A nanobody against an ArsR-type helix-turn-helix protein

How do you grip a surface that mixes oily side chains with charged ones? That is the problem posed by this HTH arsR-type domain-containing protein from an unclassified Spirochaetota bacterium. Its helices present leucines and alanines alongside arginine and glutamate, and burying a charge without a partner is costly. Nothing here comes from an assay: every structure and every effect on binding is a model's prediction.

The target: MNREGGSLPNPSLEREIVLLHSRVCYGVADPKRVLMLYALEKGRLCVNELAAEVRLPQPAVSRHLRVLRERGLVRTERHGPTIYYSLGDHRLIEALNLLRAVLASRLAAERELAGPGRSGRPQRPKPRTRTRRRT

The starting nanobody, our first lead: QVQLQESGGGLVQPGGSLRLSCAASGRISSYNTMSWFRQAPGKEREFVAVAISGSSTTFYADSVQGRFTVSRDDAKNTVYLQMNSLKPEDTAVYYCAILELTASGLGLHYWGQGTQVTVSS

Predicted starting complex, target first:
């Protein structure tokens, strides 16, 4: 099966997938946290700045930042009374960009996103257009 | 609401080049993707290229890789498609599309009206 080239054990794929899920996938399984990661791409932000950028209340931003920090997806730096957040690893943004490209390439195949009656509105469900008509 | 205006289409000989532009008017999130699609007569609309806001990340359909280059000017909310080494098979109506990333998760999707590209001798 595996050949060890050193002193460290070879982790099983199953164990690795569990860790990937709990640390990385779970951290990005919320659109608010994904948007926060993108907001941090250009540089560090404190909670106030991040809340303004993503247009969420500071308490909600703080809770989401804790989830990200506990998983190593962001890191902190204290600057006097202020804590700044930055990306833990920019490769997460690269991975998310790949997923966004996958979504974009699927748009032509997904009719629910293409309707002109709803493409410009902040609404997801299609409108009810069935009517009782008499001819 | 957001309106998309494509321009730059036309008639060109095989081997020629064209540059398409698509400008968005109205308010859109700075966290978006801008894409190009095309639809040839009698065929389904197909993906051509995508550019990610604030990033050098781009992706292309296999059929255009190496010949087409997508780029964007985020300050103008404009996406470009440089099409080189054009072939008759590239003849289609080209559409731009924008998908927004939002805190609610589901992005709003906007389409332009299309611009005709014809590659013929």
């Amino acid at each position: 099966m595996n050949r060890e080239g050193g002193s460290l054990p070879n982790p099983s794929l199953e164990r690795e997938i569990v860790l990937l899920h709990s640390r990385v996938c779970y951290g990005v399984a919320d659109p608010k946290r994904v948007l926060m990661l993108y907001a941090l791409e250009k540089g560090r932000l404190c909670v106030n700045e991040l809340a303004a950028e993503v247009r969420l209340p500071q308490p909600a931003v703080s809770r989401h930042l804790r989830v990200l920090r506990e998983r190593g997806l962001v890191r902190t730096e204290r600057h006097g009374p202020t804590i700044y957040y930055s990306l833990g690893d920019h490769r997460l943004i690269e991975a998310l960009n790949l997923l966004r490209a996958v979504l974009a390439s699927r748009l032509a195949a997904e009719r629910e996103l293409a309707g002109p009656g709803r493409s410009g509105r902040p609404q997801r469900p299609k409108p009810r257009t069935r009517t009782r008509r008499r001819t | 609401q957001v309106q998309l205006q494509e321009s730059g289409g036309g008639l060109v000989q095989p081997g020629g080049s064209l540059r398409l532009s698509c400008a968005a008017s109205g308010r859109i999130s700075s966290y978006n993707t801008m894409s190009w699609f095309r639809q040839a007569p009698g065929k389904e609309r197909e993906f051509v290229a995508v550019a990610i806001s604030g990033s050098s990340t781009t992706f292309y359909a296999d059929s255009v890789q190496g010949r087409f280059t997508v780029s964007r000017d985020d300050a103008k909310n404009t996406v470009y498609l440089q099409m080189n080494s054009l072939k008759p098979e590239d003849t289609a109506v080209y559409y731009c599309a924008i998908l927004e990333l939002t805190a609610s998760g589901l992005g709003l999707h906007y389409w332009g009206q299309g611009t005709q590209v014809t590659v013929s001798s």

Numbering runs sequentially along each chain, without an antibody scheme. Every swap is in the binder, and each variant is built on, and compared with, the current lead.

1. With serine 30 to glycine, leucine 106 to arginine and leucine 108 to tyrosine, predicted binding weakens. In the lead, Leu108 rests on the target's Pro122, Ser30 grazes its Glu53, and Leu106 has no steady partner. The variant cannot be placed reliably, so the cause stays open.

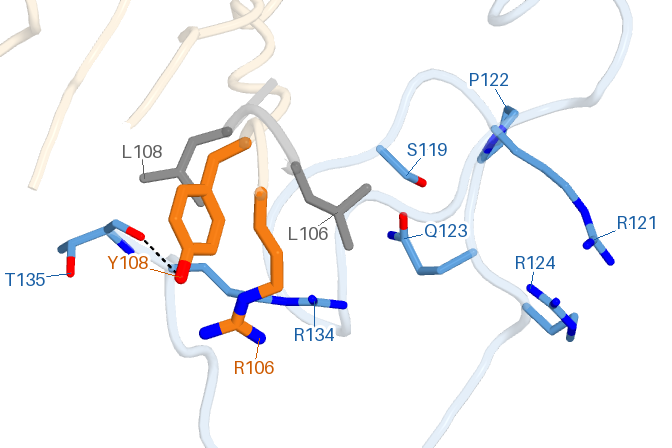
Leucine 108 to tyrosine and leucine 106 to arginine near the target's Arg121, Pro122 and Arg124, with old side chains gray, new ones orange and target residues blue. Only one of the repeated predictions is pictured each time, with dashes for its possible hydrogen bonds; only those that persist from model to model count as bonds in the text.

2. Leucine 106 to asparagine with histidine 109 to proline is predicted to stabilize the complex, and this becomes the current lead. The pose shifts, yet position 109 still lies against the target's Leu107, and 106 remains unengaged. Proline may stiffen CDR3, the third binding loop, but the contacts don't explain the gain.

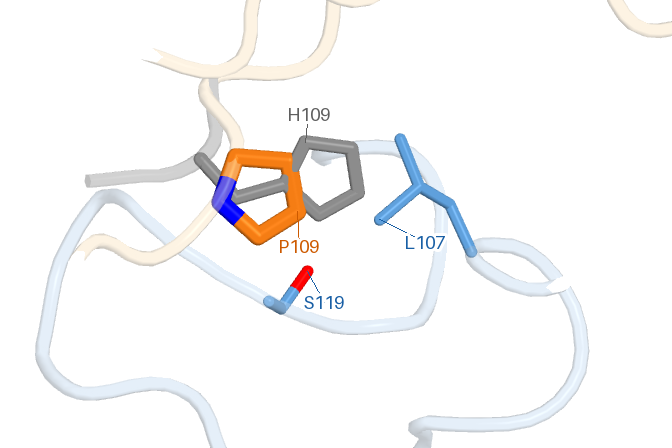
Histidine 109 to proline beside the target's Leu107 and Ser119, with the old binder laid onto the new pose.

3. Put simply, serine 53 to arginine, leucine 99 to glycine and proline 109 to histidine should make this binder stick far less tightly. No dependable pose emerges. Glycine removes a side chain that covered the target's Leu103 and Leu107, while arginine puts positive charge where serine brushed its Arg100. Either could hurt, as could losing the proline.

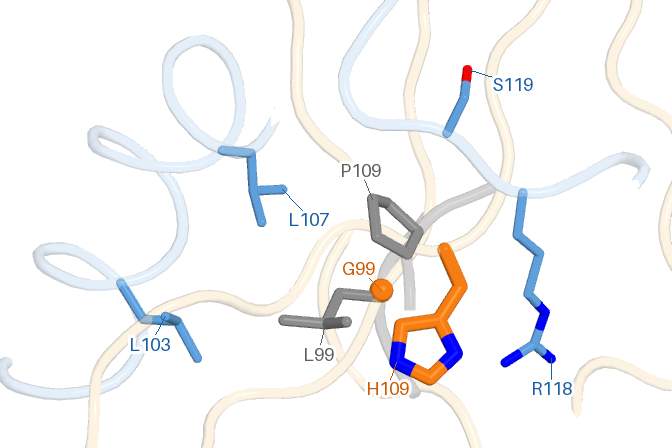
Proline 109 to histidine and leucine 99 to glycine, laid onto the earlier pose near the target's Leu103 and Leu107.

4. Following valine 50 to phenylalanine and glycine 54 to tyrosine, computed affinity falls sharply. Val50 fits against the target's Ala101 and Ala104, and Gly54 just reaches its Glu41. Two aromatic rings may be too bulky here, though the new pose is too uncertain to tell.

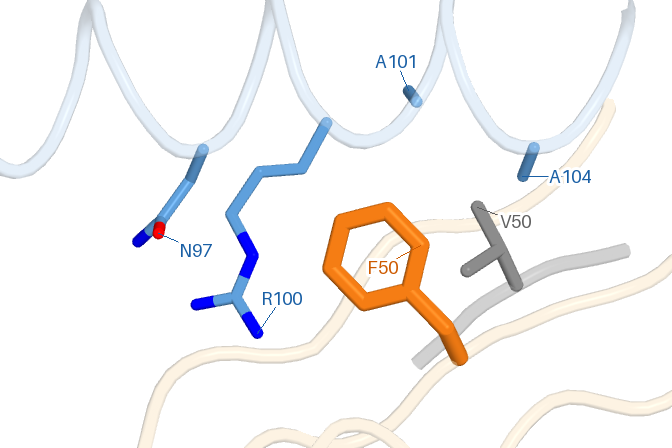
Valine 50 to phenylalanine near the target's Arg100, Ala101 and Ala104.

5. The variant with asparagine 32 to glutamate and leucine 101 to valine should bind much less tightly, and has no trustworthy pose. Asn32 hydrogen-bonds to the target's Arg100 through the backbone, so an acidic side chain need not help. The shorter valine may fail to reach the target's Val34, Leu35 and Tyr38, which Leu101 covers.

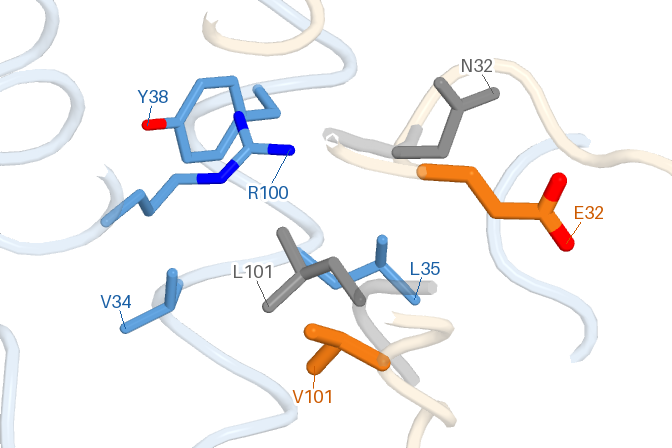
Leucine 101 to valine and asparagine 32 to glutamate, laid onto the earlier pose by the target's Val34, Leu35, Tyr38 and Arg100.

6. Valine 50 to glutamine, threonine 57 to asparagine and alanine 103 to valine make for a far worse predicted binder, again without a settled pose. In the lead, Thr57 meets the target's Asn97, and Ala103 skims its Pro31, Lys32 and Leu35. Glutamine would bring a polar amide against two target alanines. Both replacements for Val50 are larger, so space may be tight, but neither comes alone.

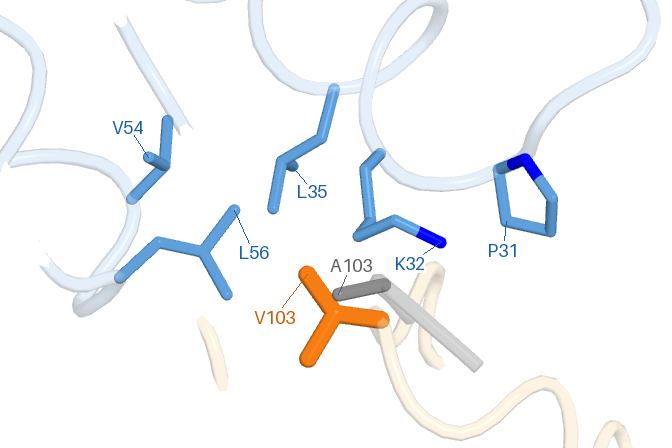
Alanine 103 to valine near the target's Pro31, Lys32, Leu35 and Leu56.

7. With serine 53 to arginine and glycine 107 to leucine, predicted binding weakens greatly, and the binder finds no clear placement. Arginine again appears at a position beside the target's Arg100, which suggests repulsion. But leucine could also crowd the loop where Gly107 lightly touches the target's Arg118.

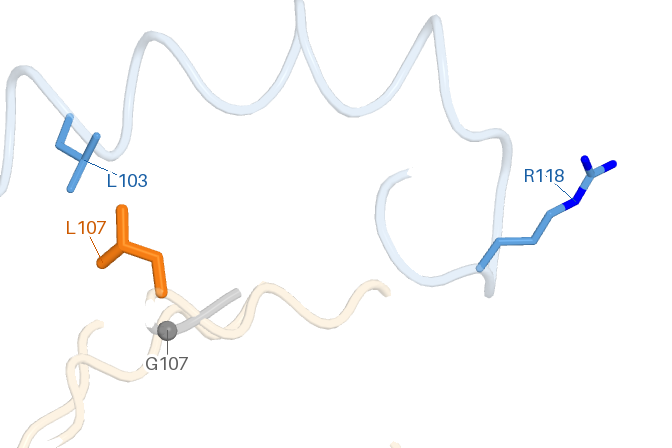
Glycine 107 to leucine near the target's Leu103 and Arg118.

8. Serine 53 to glutamine, threonine 57 to alanine and asparagine 106 to isoleucine together stabilize the modelled complex, giving a new lead. Gln53, longer than serine and uncharged, hydrogen-bonds to the target's Arg100. Ala57 keeps the contact with its Asn97, and Ile106 now leans on its Leu103. As the pose shifts, binder Phe59 reaches target Asn97 and binder Ala103 reaches target Leu56, while Asn32 loses its backbone bond. No single swap can claim the gain.

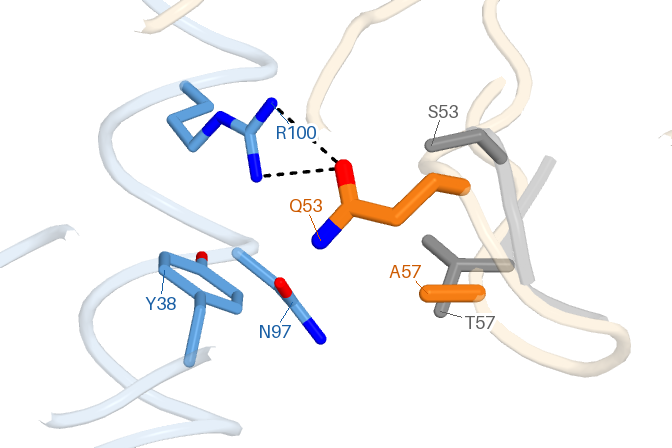
Threonine 57 to alanine and serine 53 to glutamine near the target's Tyr38, Asn97 and Arg100.

9. Threonine 33 to leucine and glycine 105 to lysine are expected to make the binder stick far less tightly, leaving no credible pose. Thr33 lies against the target's Arg100, and Gly105 grazes its Pro31. Both replacements are bigger, so crowding is plausible.

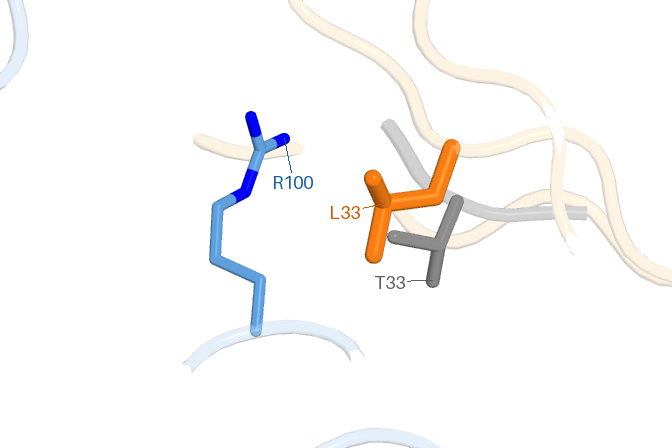
Threonine 33 to leucine beside the target's Arg100.

10. After phenylalanine 59 to lysine and alanine 103 to isoleucine, predicted affinity drops steeply. Phe59 spans the target's Asn97, Leu98 and Ala101; lysine keeps only Ala101 of these and adds Ser105. Ile103 picks up the target's Leu35, and Asn32 regains its bond, but in the shifted pose Ala57 leaves target Asn97 and Leu99 leaves target Leu107. Trading a nonpolar ring for a charge may outweigh those gains.

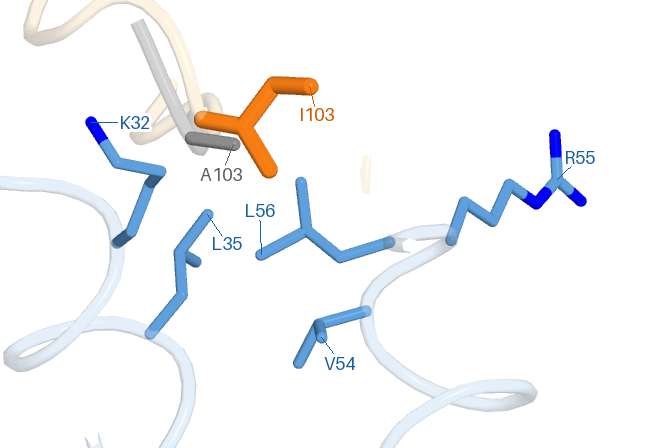
Alanine 103 to isoleucine near the target's Lys32, Leu35 and Leu56.

11. The variant with glutamine 53 to methionine and phenylalanine 59 to tryptophan should bind far more weakly. Methionine lacks the amide that bonded to the target's Arg100 and finds no steady partner. Tryptophan touches the same target residues as phenylalanine, but the pose moves and Ala57 slips off the target's Asn97. The lost bond and the bigger ring are both suspects.

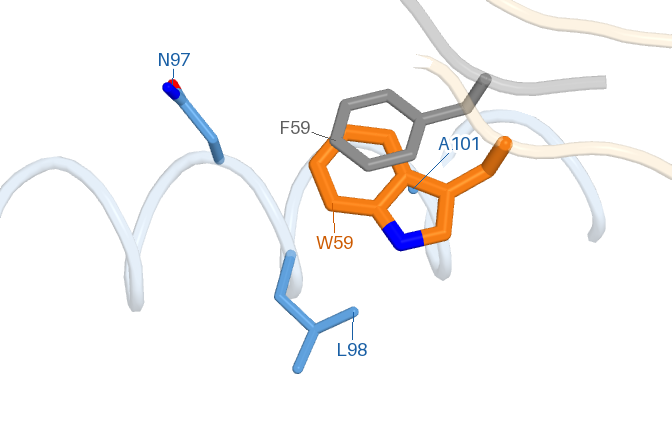
Phenylalanine 59 to tryptophan near the target's Asn97, Leu98 and Ala101.

12. Serine 55 to glycine, threonine 102 to leucine and glycine 107 to serine make for a better predicted binder, which takes over as lead. Positions 55 and 107 have no steady contact before or after, and 102 still only brushes the target's Pro31. The pose shifts, restoring Asn32's backbone bond to the target's Arg100, while Leu99, Ala103 and Ile106 each give up a target leucine. These contacts offer no clear explanation.

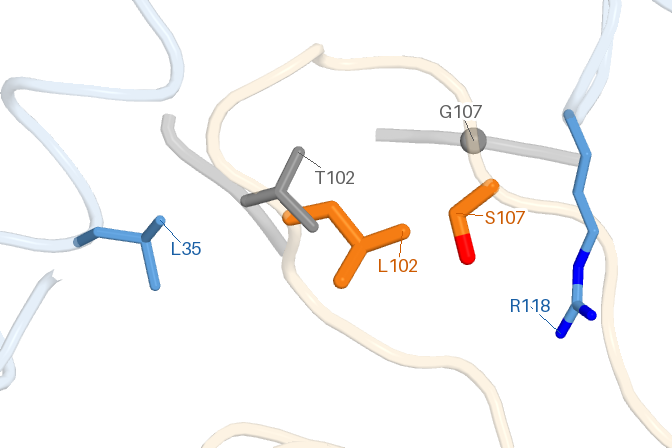
Threonine 102 to leucine and glycine 107 to serine near the target's Leu35 and Arg118.

13. With leucine 99 to proline and tyrosine 110 to asparagine, modelled binding weakens markedly. Position 99 moves from the target's Leu103 to its Ala104, and Asn110 loses the tyrosine's packing and hydrogen bond with target Arg118. In the altered pose, binder Tyr31 leaves target Leu35 and Tyr38, and binder Glu44 approaches the like-charged target Glu112. Gln53's new contacts with target Tyr38 and Glu41 apparently cannot compensate.

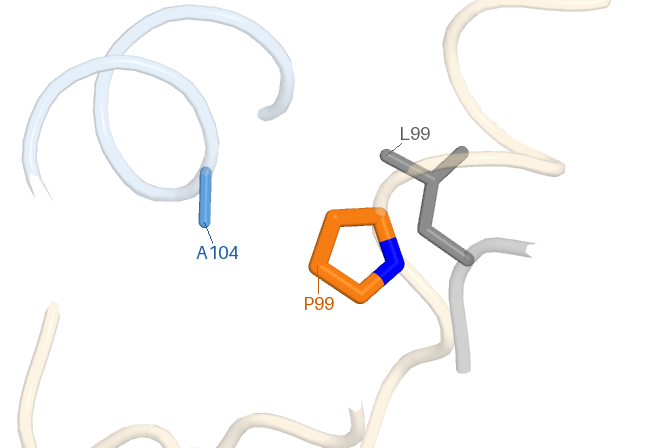
Leucine 99 to proline near the target's Ala104, with the old binder laid onto the new pose.

14. Isoleucine 106 to glycine with proline 109 to histidine is predicted to destabilize the complex. Position 106 has no steady partner either way. As the pose shifts, His109 misses the target's Leu107, and binder Trp111 lets go of its Ala108. Histidine did reach Leu107 in the starting design, so the cause may be a looser loop, to which both swaps could contribute.

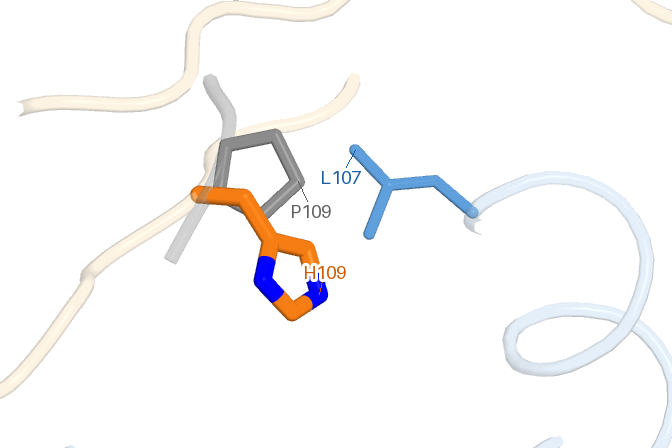
Proline 109 to histidine near the target's Leu107.

15. Tyrosine 31 to glycine and proline 109 to glycine should make the binder stick much less tightly, and no reliable pose remains. Tyr31 lays its ring on the target's Leu35, Tyr38 and Ala39 and hydrogen-bonds to its Glu53; Pro109 sits on its Leu107. Glycines remove both side chains and probably loosen both loops.

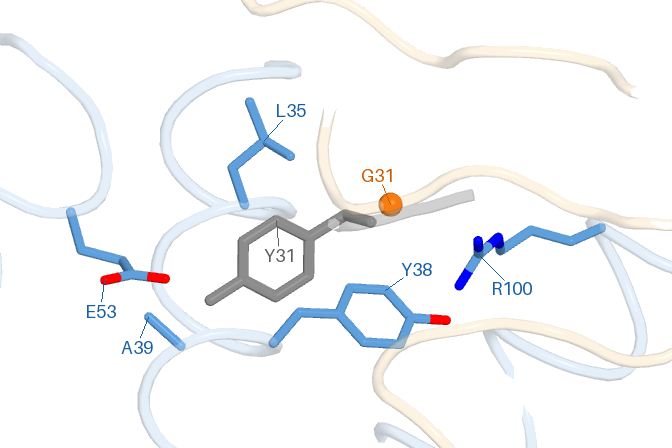
Tyrosine 31 to glycine near the target's Leu35, Tyr38, Ala39 and Glu53.

The best design is variant 12, which also carries the swaps from variants 2 and 8. It is predicted to bind far better than the start, with a confidently modelled interface.

Its sequence: QVQLQESGGGLVQPGGSLRLSCAASGRISSYNTMSWFRQAPGKEREFVAVAIQGGSATFYADSVQGRFTVSRDDAKNTVYLQMNSLKPEDTAVYYCAILELLASGISLPYWGQGTQVTVSS

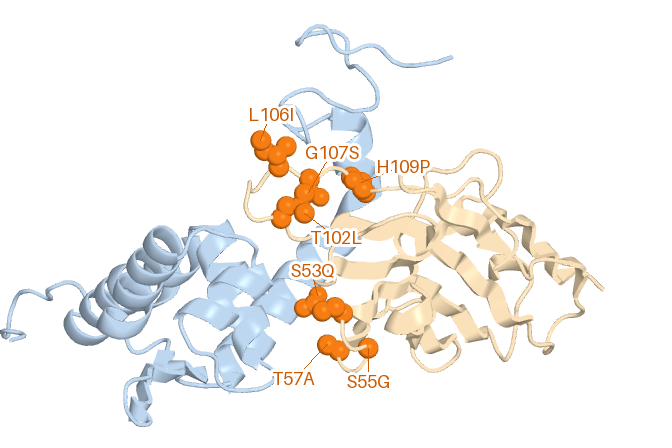
The whole final complex, with the target pale blue, the binder pale orange and side chains that differ from the start as orange spheres.

So what does this target want? Since swaps always come in groups, these are inferences. The predictions favor nonpolar cover along the target's Asn97 to Ala108 helix: compact Val50, aromatic Phe59, aliphatic Ile52 and Leu99, and Pro109, supported by framework Phe37, Phe47 and Trp111. On the target's patch around Leu35 and Tyr38, they favor a full-length leucine at binder position 101 and a tyrosine at 31 that also bonds to target Glu53.

For the target's arginines, they favor neutral hydrogen-bonding partners: Gln53 and the Asn32 backbone for Arg100, and Tyr110 for Arg118. They argue against positive charge at binder positions 53 and 59, extra bulk at 33, 50 or 59, and stripping the contact side chains at 31, 99 or 109 down to glycine.